Nanobody substitutions against MntR

The target is the transcriptional regulator MntR from Coprothermobacter.

Target sequence: MVEDTAPTQREEDIIEAIYRNPHRDQGVTVSELCKALVLAKPTVSLMVKKLQEKGLVTREPYKKIFLTKQGTEKAKAILRRHEAIKEILIKSGTPEDIAELDACKMEHFLHTETLEALMNSLFDPKEKERHNKKQPI

Starting nanobody, numbered sequentially along the chain rather than by an antibody scheme: EVQLVESGGGLVQPGGSLRLSCAASGGTLGDYDIGWFRQAPGKEREFVAAILTRYEYPAYADSVKGRFTISADNSKNTAYLQMNSLKPEDTAVYYCAKRSGRNPADWGQGTLVTVSS

Here is the predicted structure of the unmutated complex.
């Protein structure tokens, strides 16, 4: 059931891009997403339609795109996962620019249990609390 | 940080060709999604073409398919847009964009292409 409503990797890029947009409360356009993601309009429009069918975004009459509450929670989870993996890689000695690229590749393959085990082995409780504080409600 | 500099723009007659270059400094271009957008006066910046690390093939706007070819030369850390069969409608400032991981795209300064008799 959850898997039937889960966004694909390409669709995750869309909801994360909306979430990162500083003006997301006023709505985000397909054109803004194309520019942010370096994608063609038909590609973005199709993904937005699928996200709307999944209940993760809505559209206004003026073609503005908004995250739903469910979409916002999903985007936050994706971002937290990306940043956690990136920080594990940096702690292990990976340069930041490489860690950003590798985290992007890894975030879809790790089970949550694996990520938690890595965090526990590499960070003490105080450092883990710092990561939790970066994840506001 | 990778910096992008576009070049190769200019004045060309309809039916002509130009090759735009996007040189990267401060990083390896082949690790990034790379694309071209264009902006005509009074219009929004629009997608032209991209090479995306997550996709097998380059992507093109319908208006340029068959006429434009995007490529990259990693040995020169440079992406190219070969523009053939140019039309007056192709007149615009052309911008190179790159995207690293989940970061929003970064842009070069643009290079002007004018297609006119």
């Amino acid at each position: 059931m959850v898997e039937d409503t889960a966004p694909t990797q390409r669709e995750e890029d869309i909801i994360e891009a909306i979430y990162r947009n500083p003006h997301r409360d006023q709505g985000v356009t397909v054109s803004e997403l194309c520019k942010a993601l370096v994608l063609a309009k038909p590609t973005v429009s199709l993904m937005v339609k699928k996200l709307q069918e999944k209940g993760l975004v809505t559209r206004e009459p003026y073609k503005k795109i908004f995250l739903t509450k469910q979409g916002t929670e999903k985007a936050k989870a994706i971002l937290r996962r990306h940043e956690a993996i990136k920080e594990i890689l940096i702690k292990s000695g990976t340069p930041e620019d490489i860690a950003e690229l590798d985290a992007c590749k890894m975030e879809h393959f790790l089970h949550t249990e694996t990520l938690e085990a890595l965090m526990n082995s590499l960070f003490d409780p105080k450092e883990k609390e710092r990561h939790n504080k970066k994840q506001p409600i | 940080e990778v910096q992008l500099v576009e070049s190769g723009g200019g004045l060309v007659q309809p039916g002509g060709s130009l090759r735009l270059s996007c040189a990267a400094s401060g990083g390896t271009l082949g690790d990034y999604d790379i694309g071209w957008f264009r902006q005509a006066p009074g219009k929004e910046r629009e997608f032209v073409a991209a090479i995306l690390t997550r996709y097998e093939y380059p992507a093109y706007a319908d208006s340029v398919k068959g006429r434009f070819t995007i490529s990259a030369d990693n040995s020169k850390n440079t992406a190219y847009l070969q523009m053939n069969s140019l039309k007056p409608e192709d007149t615009a400032v052309y911008y190179c964009a790159k995207r690293s991981g989940r970061n929003p795209a970064d842009w070069g300064q643009g290079t002007l292409v004018t297609v006119s008799s």

All structures and outcomes here come from computer prediction, not measurement, and real binding may differ.

1. What happens when the nanobody's CDR3 changes arginine 102 to serine and alanine 105 to proline? Prediction: The pair is expected to hurt greatly against the starting design, which remains the reference. Arg102 forms salt bridges with target Glu12, Asp13, Glu16 and Glu107, and Ala105 makes a backbone hydrogen bond with target Ala36. Serine lacks the charge and proline the backbone NH, which may matter here, but the variant has no reliable pose to inspect.

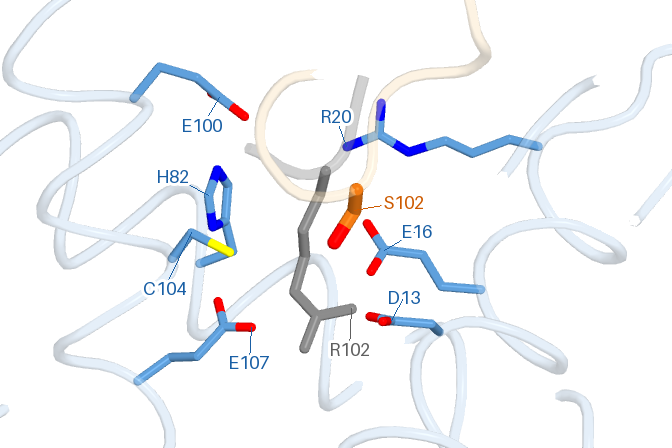
Arginine 102 to serine, overlaid on the earlier pose near target Asp13, Glu16 and Glu107, with the old side chain gray, the new one orange and target residues blue. Each close-up shows one of several predicted models, with close polar atoms joined by dashes; the text goes by what most predictions agree on, which may be fewer bonds.

2. What about arginine 99 to leucine with serine 100 to aspartate, also in CDR3? Prediction: This ranks far worse, and cannot be placed with confidence. In the reference, Arg99 pairs with target Asp13 and rests on Leu37, while Ser100 grazes target Glu100 and Leu101. Removing a positive charge and adding a negative one plausibly suits this acidic surface poorly.

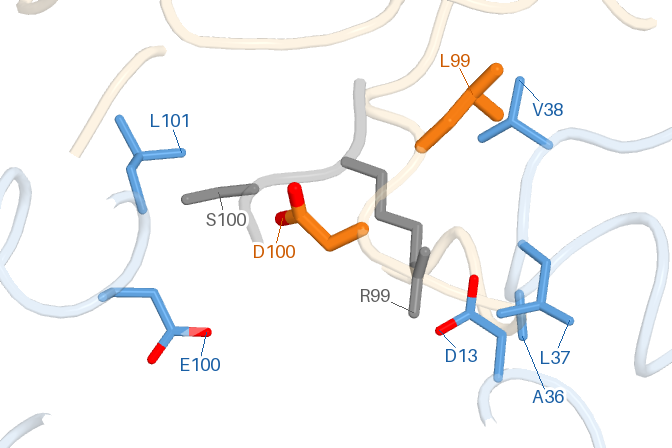
Arginine 99 to leucine and serine 100 to aspartate, overlaid on the earlier pose near target Asp13, Leu37 and Glu100.

3. How does CDR3 respond to arginine 99 to lysine and glycine 101 to phenylalanine? Prediction: Predicted binding is much weaker, again without a dependable pose. Lysine keeps the charge that pairs with target Asp13, but has a shorter reach. Gly101 lies lightly against target Glu100, Leu101 and Cys104, where a ring may not fit. Either substitution could be responsible.

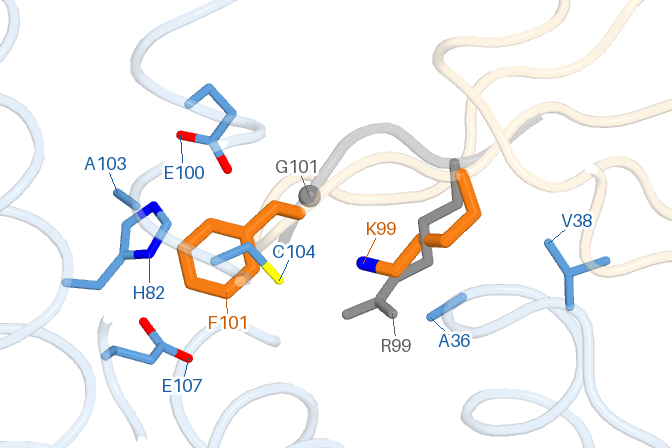
Arginine 99 to lysine and glycine 101 to phenylalanine, overlaid on the earlier pose near target Ala36, Glu100 and Cys104.

4. What follows from aspartate 31 to arginine in CDR1 and leucine 52 to tyrosine in CDR2? Prediction: Predicted binding is improved, and this variant becomes the reference. Asp31 lies against target Leu101, and the longer arginine also reaches Ile98. Leu52 only brushes target Val38 and Leu39, whereas tyrosine packs against Leu39 and hydrogen bonds to the Val38 backbone. Both seem to fit more fully, so neither earns sole credit.

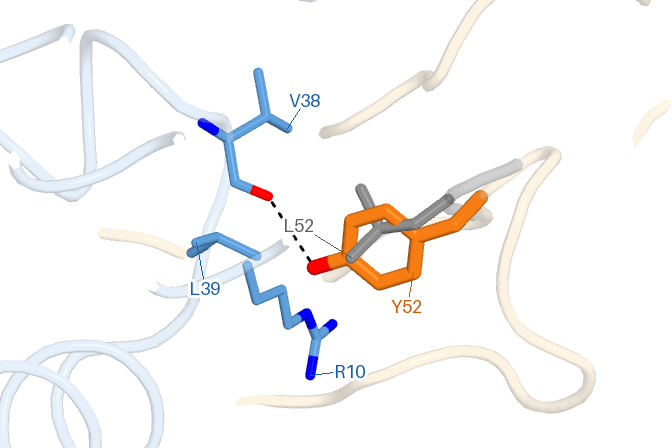
Leucine 52 to tyrosine, beside target Arg10, Val38 and Leu39.

5. What is the effect of tyrosine 52 to leucine in CDR2 with proline 104 to serine in CDR3? Prediction: Predicted binding is essentially unchanged, and the reference stays. Leucine gives up the hydrogen bond to target Val38 but still packs against Leu39, and position 104 is peripheral with either side chain. Nanobody Arg102 loses its bridges to target Glu12 and Asp13, though new packing by nanobody Tyr32 and Arg99 may compensate.

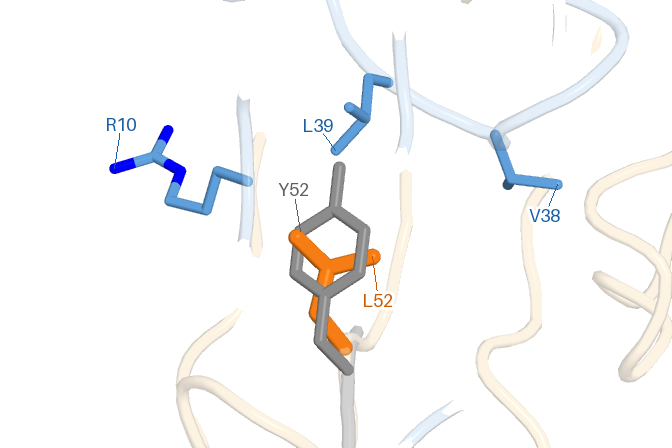
Tyrosine 52 to leucine, beside target Arg10, Val38 and Leu39.

6. How do alanine 50 to threonine and tyrosine 52 to phenylalanine fare in CDR2? Prediction: They are computed to be strongly unfavorable. Threonine hydrogen bonds to the backbone of target Val38, which alanine only skims, but Phe52 has no stable contact. Nanobody Phe47 leaves Val38, and the hydrogen bonds from Tyr55 to target Arg10 and from Ala105 to target Ala36 disappear. Since leucine at 52 can be tolerated, the missing hydroxyl is probably not the whole cause; threonine may crowd the target loop.

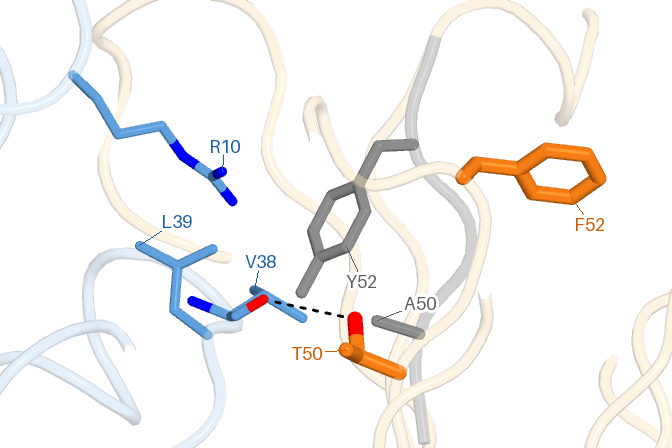
Alanine 50 to threonine and tyrosine 52 to phenylalanine, beside target Val38 and Leu39.

7. What comes of arginine 31 to aspartate in CDR1 with alanine 105 to proline in CDR3? Prediction: The variant ranks about level and is not carried forward. Asp31 keeps target Leu101 but not Ile98. Proline trades the backbone hydrogen bond with target Ala36 for packing on Ala36 and Val38. Nanobody Arg99 swaps its bridge to target Asp13 for contacts with those same residues, so gains and losses may cancel.

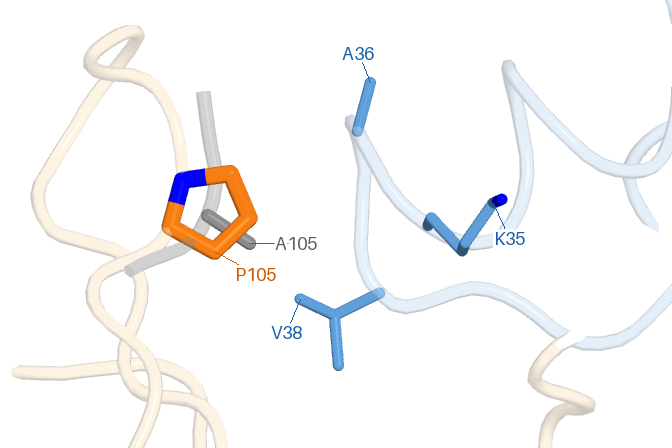
Alanine 105 to proline, beside target Lys35, Ala36 and Val38.

8. What do arginine 54 to phenylalanine in CDR2 and arginine 99 to threonine in CDR3 do? Prediction: Predicted binding is reduced. Position 54 exchanges a hydrogen bond with target Gln9 for packing against target Lys105. Thr99 rests on target Leu37 and Val38 but cannot form the salt bridge to Asp13. The added nonpolar contact apparently does not repay the loss of positive charge near an acidic helix.

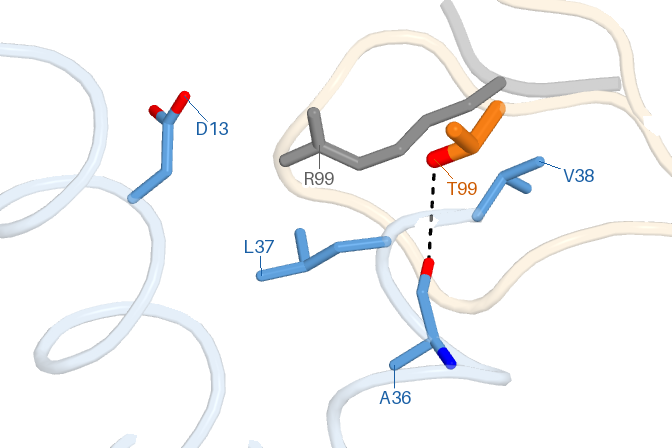
Arginine 99 to threonine, beside target Asp13, Leu37 and Val38.

9. What if arginine 31 to serine in CDR1 accompanies tyrosine 52 to leucine in CDR2? Prediction: This is expected to hurt. Ser31 loses target Ile98 and hardly reaches Leu101, while Leu52 only grazes target Val38 and Leu39. The links from nanobody Tyr55 to target Arg10 and from Arg99 to target Asp13 also weaken. Together with variants 5 and 7, this suggests that either Arg31 or Tyr52 can be spared more easily than both, although the accompanying substitutions differ.

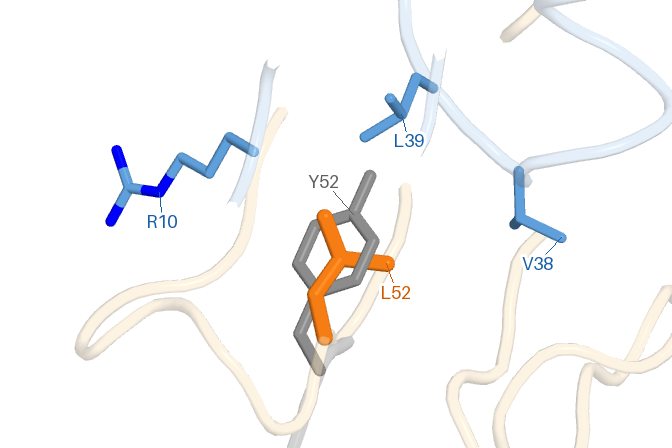
Tyrosine 52 to leucine, beside target Arg10, Val38 and Leu39.

10. Where do tyrosine 55 to glutamate in CDR2 and arginine 102 to aspartate in CDR3 lead? Prediction: Predicted binding is about unchanged, so the reference stands. Glu55 replaces tyrosine's hydrogen bond and packing on target Arg10 with a salt bridge. Asp102 forfeits arginine's bridges and sits near the like charges of target Glu16, Glu100 and Glu107, but pairs with Arg20 and hydrogen bonds to His82. These new partners may offset the repulsion.

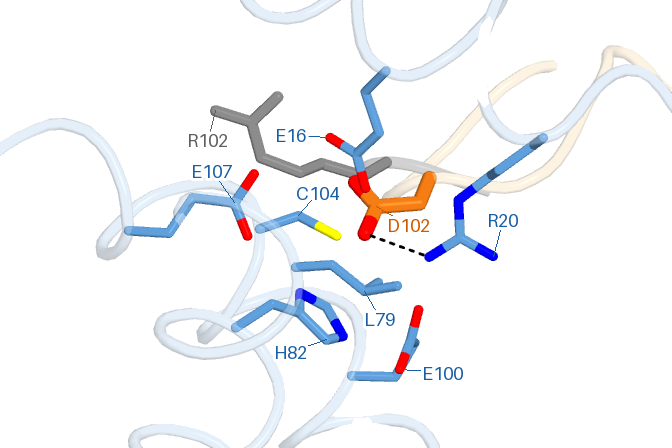
Arginine 102 to aspartate, among target Glu16, Arg20, His82, Glu100 and Glu107.

11. How do arginine 102 to serine and alanine 105 to proline behave in CDR3 of the current reference? Prediction: The variant ranks better and becomes the reference. Ser102 gives up the salt bridges but hydrogen bonds to target Arg20 and Glu100, a natural role for a hydroxyl between opposite charges. Pro105 packs against target Ala36 in place of the backbone bond. The same pair ranks far worse in variant 1, so its value depends on having Arg31, Tyr52 or both, perhaps because they steady the pose.

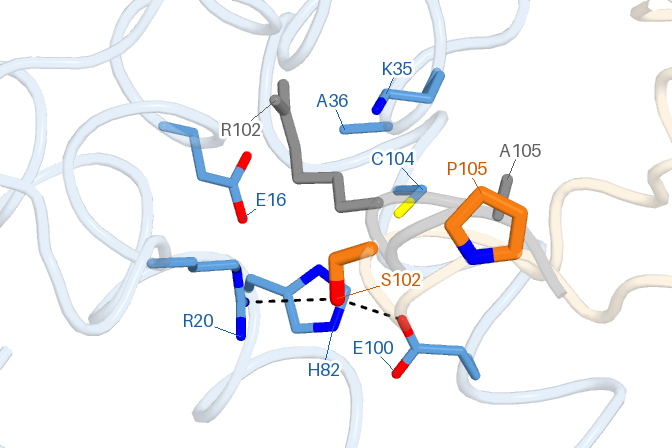
Arginine 102 to serine and alanine 105 to proline, near target Arg20, Ala36 and Glu100.

12. What results from glycine 35 to leucine in CDR1 and tyrosine 52 to lysine in CDR2? Prediction: Predicted binding is far weaker, and no trustworthy pose emerges. Gly35 lies just beside target Val38, where leucine may lack room. Lysine brings a charge to the spot where Tyr52 holds the nonpolar Val38 and Leu39. Either could disturb the fit around this loop.

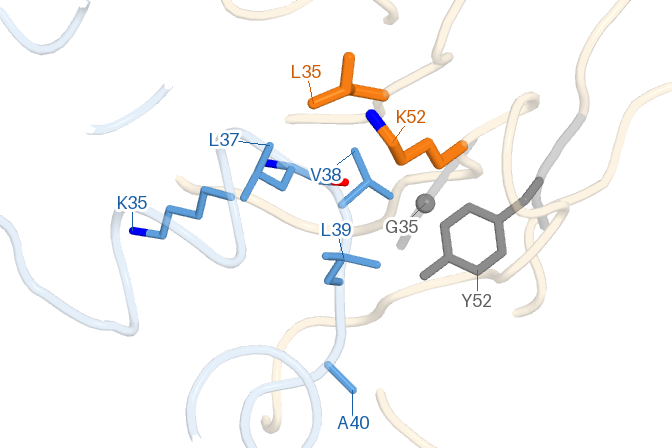
Glycine 35 to leucine and tyrosine 52 to lysine, near target Leu37, Val38 and Leu39.

13. How does CDR3 take serine 100 to glycine with glycine 101 to leucine? Prediction: The pair is computed to be unfavorable. Position 100 loses its faint touch on target Glu100 and Leu101. Leucine packs against target Glu100 more firmly than glycine does, but nanobody Ser102 loses its hydrogen bonds to target Arg20 and Glu100. Moving the glycine and adding bulk may reshape the loop.

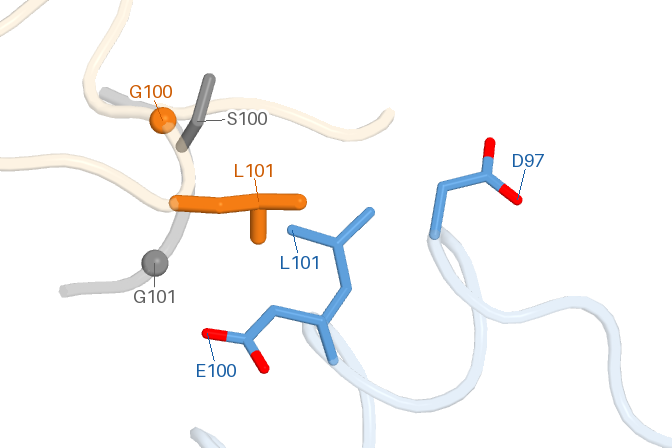
Serine 100 to glycine and glycine 101 to leucine near target Asp97, Glu100 and Leu101, with the old binder overlaid on the new pose.

14. What about tyrosine 55 to valine in CDR2 with asparagine 103 to aspartate in CDR3? Prediction: This ranks worse. Valine scarcely reaches target Arg10, on which tyrosine packs. Asp103 puts a negative charge near target Glu100, which asparagine only brushes, and nanobody Ser102 loses its side-chain hydrogen bonds. Both lost packing and repulsion could contribute.

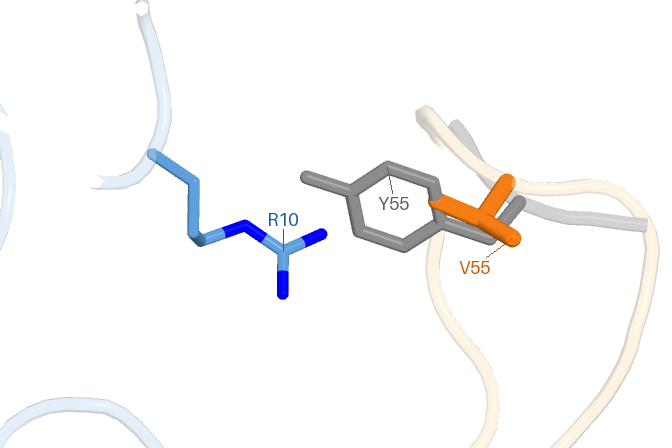
Tyrosine 55 to valine, beside target Arg10.

15. What happens with tyrosine 55 to leucine in CDR2 and asparagine 103 to serine in CDR3? Prediction: Predicted binding is weaker. Leucine also makes little contact with target Arg10, and Ser103 only skims target Ala36 and Glu100. Nanobody Ser102 loses its packing on target Arg20 and its backbone bond to Glu100. No charge is added here, so the shared problem with variant 14 may be a looser hold on Arg10, the removal of Asn103, or both.

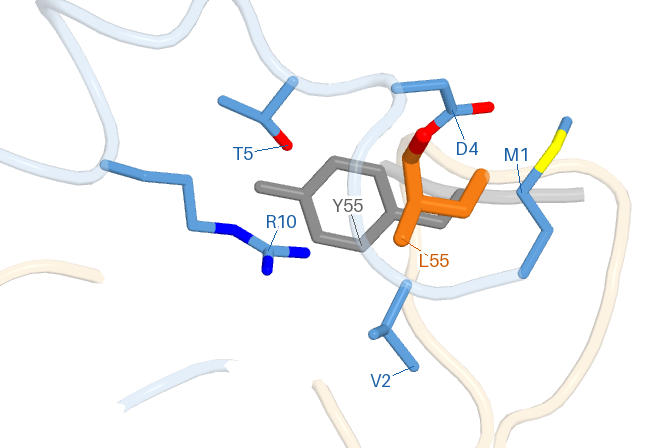
Tyrosine 55 to leucine, near target Arg10 and the target's N-terminal residues.

The best design is variant 11, which carries aspartate 31 to arginine, leucine 52 to tyrosine, arginine 102 to serine and alanine 105 to proline. It ranks far better than the start, and its predicted interface is moderately confident.

Final sequence: EVQLVESGGGLVQPGGSLRLSCAASGGTLGRYDIGWFRQAPGKEREFVAAIYTRYEYPAYADSVKGRFTISADNSKNTAYLQMNSLKPEDTAVYYCAKRSGSNPPDWGQGTLVTVSS

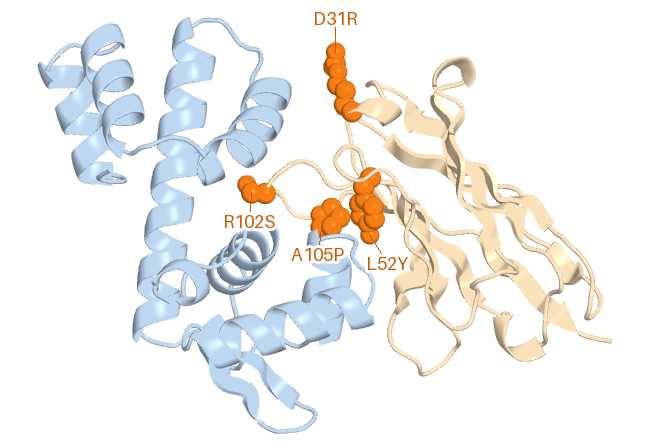
The final complex, with the target pale blue, the nanobody pale orange and the side chains that differ from the start as orange spheres.

What does this target want from a binder? The predictions favor aromatic cover for target residues 34 to 40, supplied by Tyr52 and the unvaried framework residues Phe37, Phe47 and Trp107, with Pro105 against target Ala36. They favor arginines at nanobody positions 54 and 99 facing target Asp13, and Arg31 and Tyr32 against target Ile98 and Leu101. At position 55, tyrosine suits target Arg10, and glutamate is tolerated alongside Asp102. A small polar serine at 102 links target Arg20 and Glu100, but is favored only in the design that also has Arg31, Tyr52 and Pro105.

Because every substitution is tested in a pair, the cautions are tentative. The predictions argue against replacing Arg99, enlarging Gly35, Ala50 or Gly101, adding negative charge at 100 or 103, and putting an aliphatic side chain at 55.